Researcher: The target is D,D-heptose 1,7-bisphosphate phosphatase from a Bacteroidales bacterium.

Target sequence: MRITEHTALFLDRDGVLNVLRQDDYVKCPDELEVLPGVKEAIVLLKERFAHTFIVTNQQGVNKGLMTEEDLHAVHKKLIDEIGEIDHIYYCTERQSAHSFNRKPNIGMALQARRDFPYIRLKECVMVGDSASDMLFGRRAGMTTVLIGPTNAIALKHPNLVDHYYPTLLDFARNISQH

Starting minibinder: QFFDDEDNFFGISSAKFFLQYSKEDWKKYLEKMGIDLSDEEIQNIVKGEKYYASFSEEDFSDDDDDR

Backbone model:
């Protein structure tokens, strides 16, 4: 994997940085649980990538299950625990709205390019735990990295997944060695 | 469903609408949004949208909040 001064890292939140809440949302800080090894991983990754971003779908806001203020409080706790990143991009729209900003659509990647004009999307990396994340990265022209306990998505969709690691820390250690 | 230029790009399902975009269509849209991508980057977007057309809705239901 080639990393240059134009390479940014795009990270999914749920299932990559914090514990995914099955059939639910992280609706307040008390429900946010950072995954083991993520803080160490972020330190390593920030040493290699010019920029680090979070890109997250948060339709729980527009479903009325939490407020945008609740989401900001969750994100404040997250950053307090994992360290500073360059920006958090989020989409509060319901899936049924077909928002261009909601993954697997690429609006948040284009917004990051607008905000950080020196990044080259083709040289960027998307890290996620879902097929939607892999398609987001592929549609944006990025290298795709799948994180999670199995590589089932990579087996089902081999053209969407460039690399697989069980944890973010496994990815971060690999990047630090090469 | 309601779509507009700020939230839901051109007022119809953005995924289906973008499948019809040529490189030139993308360049015009991105210029309107203040985003200056290279021709190669735009071509990668066009290729990526074609991948979306090949996938069933079931493959991406993991973003659903359903049970």
């Amino acid at each position: 994997m080639r990393i240059t001064e134009h390479t940014a890292l795009f990270l999914d939140r749920d299932g990559v940085l914090n514990v995914l809440r099955q059939d639910d949302y992280v609706k307040c800080p008390d429900e946010l649980e950072v995954l083991p090894g993520v803080k160490e991983a972020i330190v390593l990754l920030k040493e290699r990538f010019a920029h680090t971003f979070i890109v997250t779908n948060q339709q729980g806001v527009n479903k009325g299950l939490m407020t945008e203020e609740d989401l900001h409080a969750v994100h404040k706790k997250l950053i307090d625990e994992i360290g500073e990143i360059d920006h958090i991009y989020y989409c509060t729209e319901r899936q049924s709205a077909h928002s261009f900003n909601r993954k697997p659509n690429i609006g948040m990647a284009l917004q990051a390019r607008r905000d950080f004009p020196y990044i080259r999307l083709k040289e960027c990396v998307m890290v996620g735990d879902s097929a939607s994340d892999m398609l987001f990265g592929r549609r944006a022209g990025m290298t795709t990295v799948l994180i999670g306990p199995t590589n089932a998505i990579a087996l089902k969709h081999p053209n969407l997944v460039d690399h697989y690691y069980p944890t973010l820390l496994d990815f971060a250690r690999n990047i630090s060695q090469h | 469903q309601f779509f507009d230029d700020e939230d839901n790009f051109f007022g119809i399902s953005s995924a289906k609408f973008f499948l019809q975009y040529s490189k030139e269509d993308w360049k015009k849209y991105l210029e309107k949004m203040g985003i200056d991508l290279s021709d190669e980057e735009i071509q990668n977007i066009v290729k990526g949208e074609k991948y979306y057309a090949s996938f069933s809705e079931e493959d991406f239901s993991d973003d659903d909040d359903d049970r």

Modeller: All structures and binding effects here are computed predictions, not laboratory measurements.

Researcher: How would binding shift if the binder took on Q1N and I45E?

Modeller: It would probably weaken sharply, with no reliable pose. Binder Q1 has no steady contact, while I45, in helix 3, rests on the target's I106. A charge in that hydrophobic contact is the likelier cause, though the replacements come together.

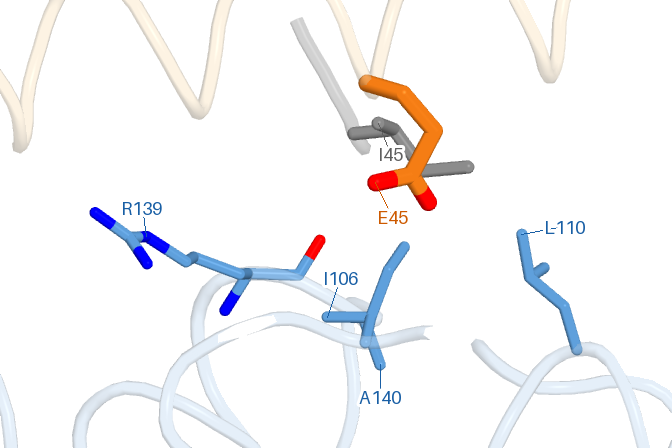
I45E near target I106, L110, R139 and A140, with the old side chain gray, the new one orange and target residues blue. Only one of the repeated predictions is pictured each time, with dashes for its possible hydrogen bonds; the text goes by what most predictions agree on, which may be fewer bonds.

Researcher: How do F55A and D62G alter recognition of the target?

Modeller: Predicted recognition worsens greatly, and the pose becomes uncertain. Binder F55 covers the target's H157 and L160, which alanine is probably too small to do. D62 has no lasting contact, but glycine could loosen helix 3.

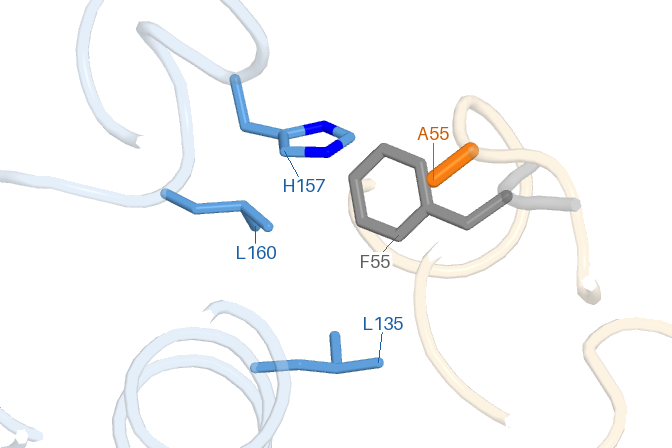
F55A near target L135, H157 and L160.

Researcher: True or false: the N8S, E49Q, F60I variant binds less tightly than the starting design.

Modeller: True, it is predicted to bind less tightly. Binder Q49 loses glutamate's salt bridge to target R139, and S8 loses a faint touch on target S99. I60 keeps phenylalanine's partners, target A131, S132 and L135. The pose also shifts, so the cause is unclear.

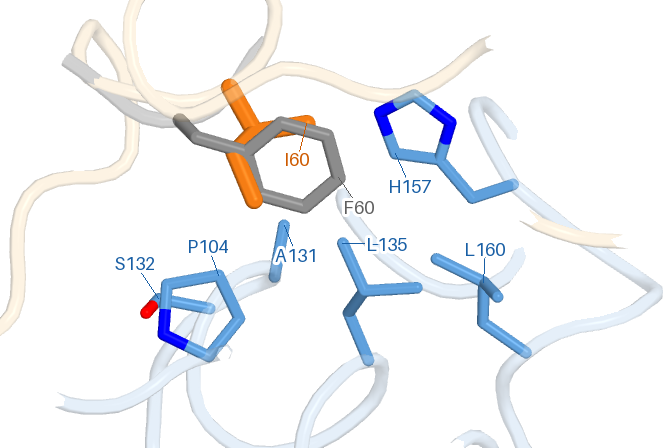
F60I near target P104, A131, S132, L135, H157 and L160.

Researcher: Do A15G and D66N give better affinity?

Modeller: Yes, better predicted affinity, making this the current lead. In the binder's tail, D66 has no stable contact, whereas N66 lies against target L20 and D23 and hydrogen-bonds to the R21 backbone. Removing a negative charge beside D23 plausibly helps. Binder D64 also gains a salt bridge to target R102, while position 15 only grazes the target before and after.

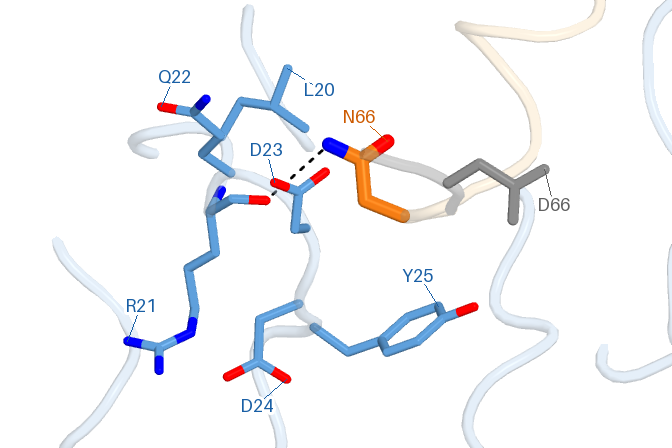
D66N near target L20 through Y25, with the old binder laid onto the new pose.

Researcher: True or false: adding G48N, S56F and D59I makes it a weaker binder.

Modeller: False, it is predicted to be stronger and becomes the current lead. All three sit in helix 3, and the pose shifts. Where glycine only brushes target R139, N48 hydrogen-bonds to the backbone of R138 and R139. F56 replaces a serine without steady contacts and settles against target P104, N105, L135 and R139. I59 trades a salt bridge with target K156 for packing on A131, S132 and L135. Fuller hydrophobic coverage probably helps, but no single replacement can take the credit.

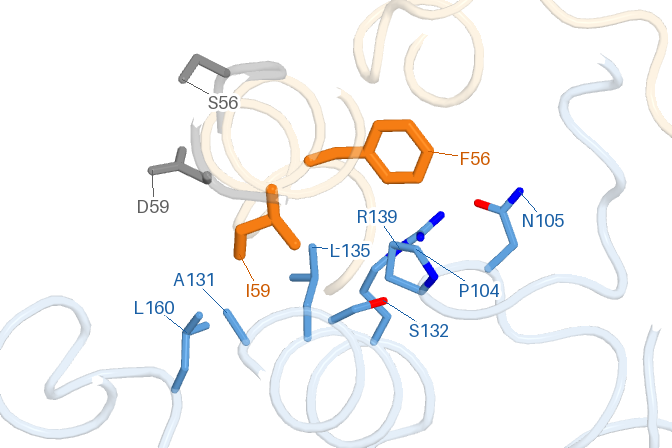
D59I and S56F near target P104, N105, A131, S132, L135, R139 and L160.

Researcher: How would binding shift with N8T and N48D?

Modeller: It would likely weaken greatly, leaving no dependable pose. Binder N8 has no steady contact, so suspicion falls on N48. Its amide can donate hydrogen bonds to the target's backbone carbonyls at R138 and R139, which charged aspartate cannot.

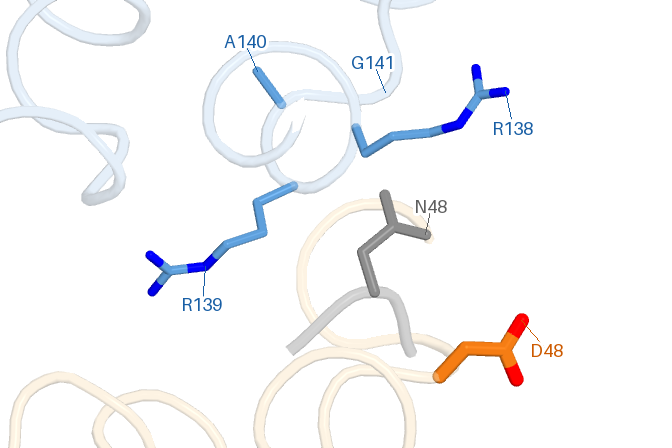
N48D near target R138 through G141, with the variant laid onto the earlier pose.

Researcher: How do D7N, Y52M and D63S alter recognition?

Modeller: Predicted recognition is essentially unchanged, so the current lead stays. Binder M52 keeps tyrosine's packing on target L135, R138 and R139, though not L160, suggesting that a flexible hydrophobic chain can stand in for the ring. N7 and S63 make only glancing contacts.

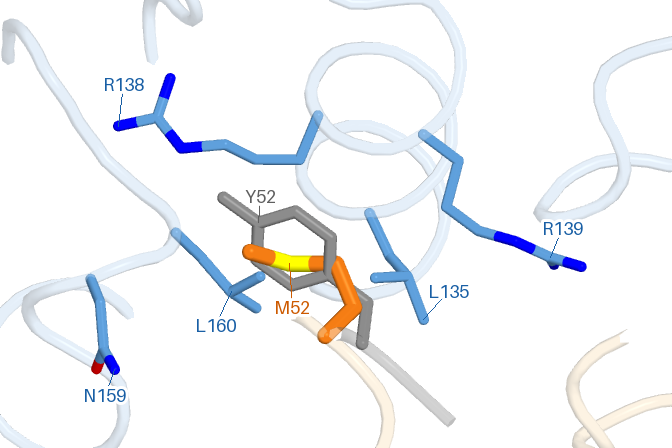
Y52M near target L135, R138, R139, N159 and L160.

Researcher: True or false: the G11D, Y52R, R67K variant binds less tightly than the current lead.

Modeller: True, far less tightly in the prediction, with no trustworthy pose. Binder R52 would put positive charge beside target R138 and R139. Binder R67 forms salt bridges with target D12 and D129, and lysine may not reproduce their geometry. G11 has no steady contact, but aspartate could disturb helix 1. Any of these might be responsible.

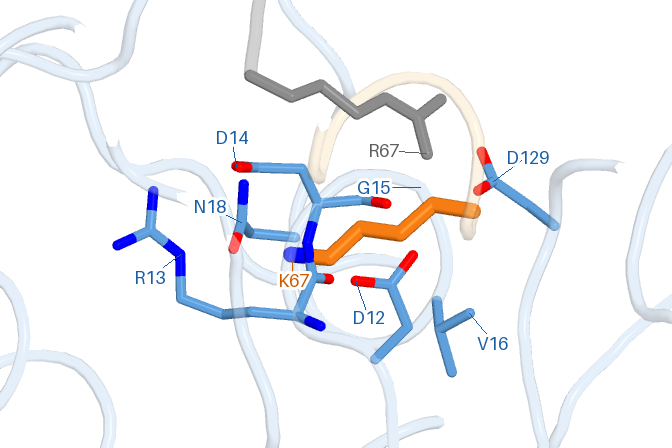
R67K near target D12 through V16, N18 and D129, with the variant laid onto the earlier pose.

Researcher: Do L19F and F60V give better affinity than the current lead has?

Modeller: Yes, computed affinity improves, and this becomes the current lead. Binder position 19 has no steady contact either way. V60 retains phenylalanine's packing on target Q95 and P104 and adds a hydrogen bond to Q95 through its backbone. Binder R67 gains a backbone-to-backbone bond with target Q59. The smaller side chain may let this end sit closer, though L19F could contribute indirectly.

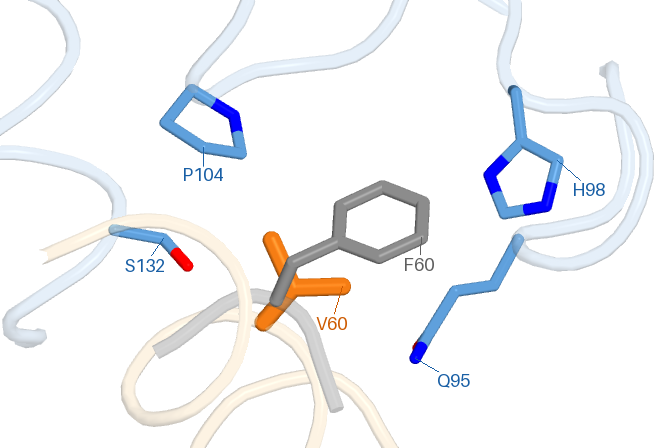
F60V near target Q95, H98, P104 and S132.

Researcher: True or false: D7S and Y29F make it a weaker binder.

Modeller: False, predicted binding barely shifts, and neither is kept. Binder F29, in helix 2, meets target F100 just as tyrosine does, so the hydroxyl seems dispensable. S7 gives up only a light touch on target S99 through N101.

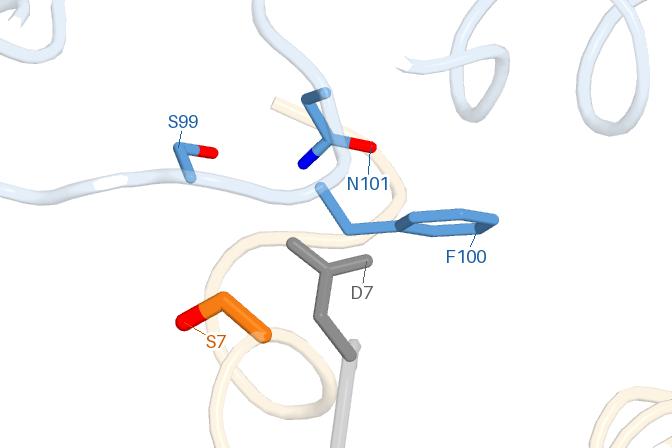
D7S near target S99, F100 and N101.

Researcher: How would binding shift with Y29F, E49Q and D62E?

Modeller: It would probably not shift appreciably, so the current lead stands. Binder F29 again meets target F100. Q49 swaps the salt bridge to target R139 for hydrogen bonds and packing, which may compensate in this pose. E62 preserves aspartate's salt bridge to target K156 and adds a hydrogen bond to H157.

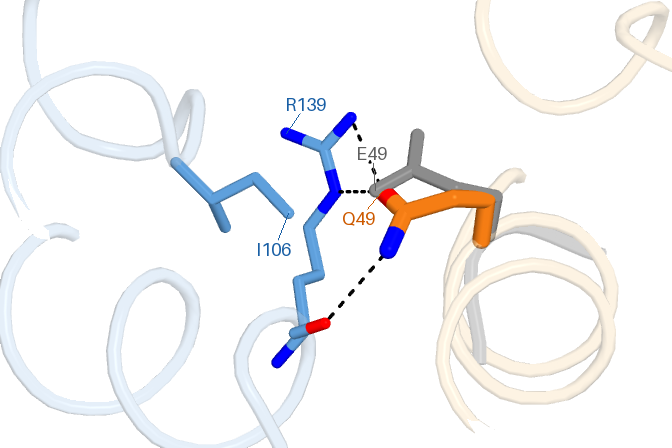
E49Q near target I106 and R139.

Researcher: How do I35L and E41R alter recognition?

Modeller: Predicted recognition deteriorates severely, and no convincing pose remains. Binder E41 pairs with target R113, so arginine would turn attraction into repulsion. That seems the likelier cause, although leucine may also fit target L110 and R114 less well than the binder's loop residue I35 does.

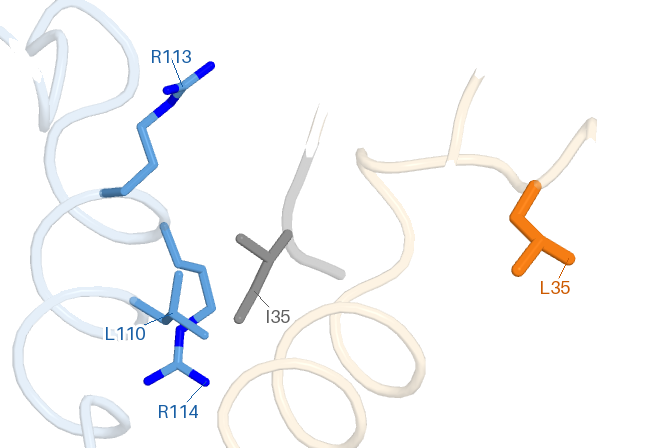
I35L near target L110, R113 and R114, with the variant laid onto the earlier pose.

Researcher: True or false: the G34V, N66Y variant binds less tightly than the current lead.

Modeller: True, modelled binding is weaker. Binder Y66 lies along target D23, D24 and Y25 but loses asparagine's bond to the R21 backbone, and binder R67 loses its backbone-to-backbone bond with target Q59. Extra bulk may misalign the tail. V34 only skims target R114, as glycine does, but might strain its loop.

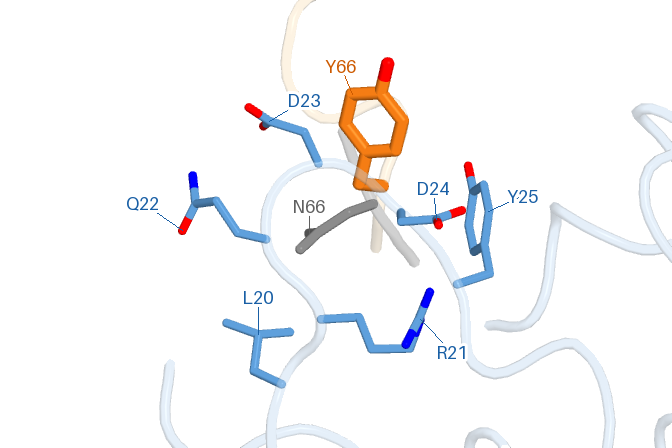
N66Y near target L20 through Y25.

Researcher: Do D7S and G34N give better affinity?

Modeller: No, predicted affinity is about equal, and neither is carried forward. Binder S7 again drops a marginal contact, and N34 still just brushes target R114. Glycine is apparently not essential at this loop position.

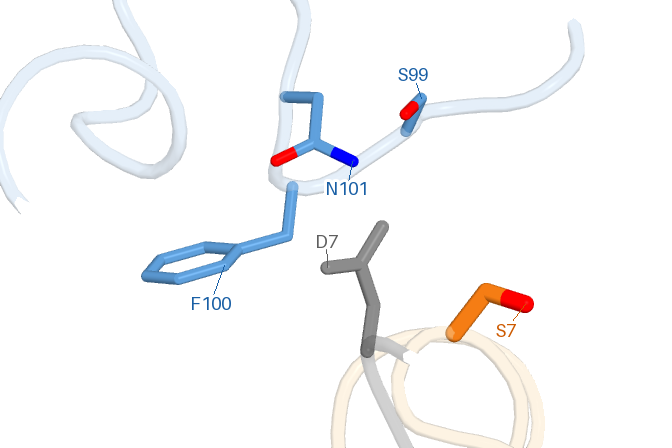
D7S near target S99, F100 and N101.

Researcher: True or false: L37G, E41S and Y51K make it a weaker binder.

Modeller: True, it is predicted to be much weaker. Target R113 loses binder L37's packing, E41's salt bridge and the hydrogen bond from D36's backbone. K51 forfeits only a faint contact with target N159, so the losses around R113 probably matter more.

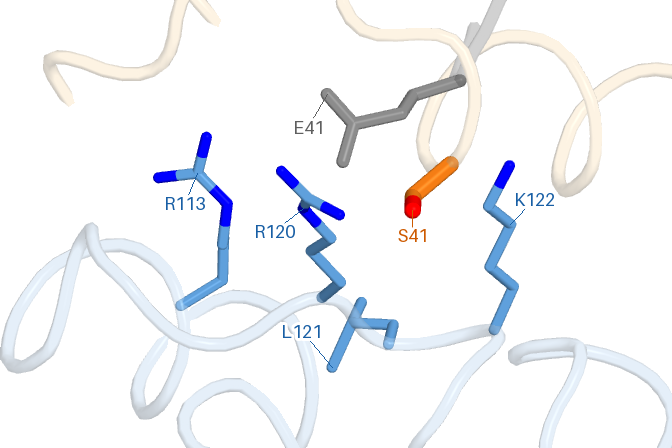
E41S near target R113, R120, L121 and K122.

Researcher: How would binding shift with D7Q, L37Q and E40H?

Modeller: It would likely weaken, and none of the new residues holds a steady contact. Binder D7's contact is marginal, but L37's packing on target R113 and E40's salt bridge to target K122 disappear, along with D36's backbone bond to R113. This again suggests that the basic patch matters.

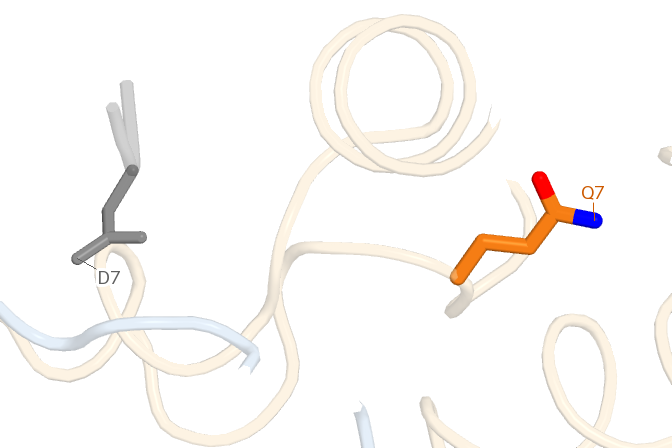
D7Q, with the old binder laid onto the new pose and no target residue close enough to draw.

Researcher: Which design is best overall?

Modeller: The one carrying A15G, L19F, G48N, S56F, D59I, F60V and D66N. It is predicted to bind far better than the starting design, with a confidently modelled interface.

Final sequence: QFFDDEDNFFGISSGKFFFQYSKEDWKKYLEKMGIDLSDEEIQNIVKNEKYYASFFEEIVSDDDDNR

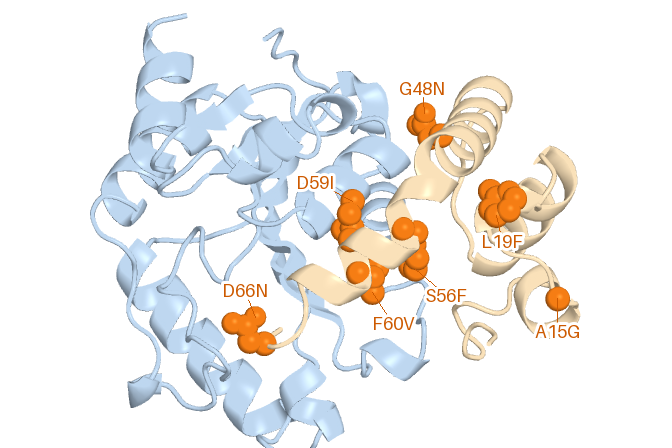
The final complex, with the target pale blue, the binder pale orange and side chains that differ from the start as orange spheres.

Researcher: What does this target want from a binder?

Modeller: The predictions favor a hydrophobic face on binder helix 3: I45 against target I106, and Y52, F55, F56, I59 and V60 across the surface around target P104, L135 and L160. Binder F18, W26 and Y29 supply aromatic contacts to target F100, while I35 and L37 cover target L110, R114 and R113.

Around these, they favor acidic binder residues facing basic target ones: E40 with K122, E41 with R113, and E58 and D62 with K156. Binder position 49 appears to accept glutamate or glutamine beside target R139. Asparagines at binder positions 48 and 66 suit the target's backbone, and binder R67 reaches target D12, D129 and D133.

They disfavor charge at binder positions 45, 48 and 52, arginine or serine at 41, small or polar residues at 37, alanine at 55, tyrosine at 66 and lysine at 67. Each warning is an inference, since every trial combines replacements.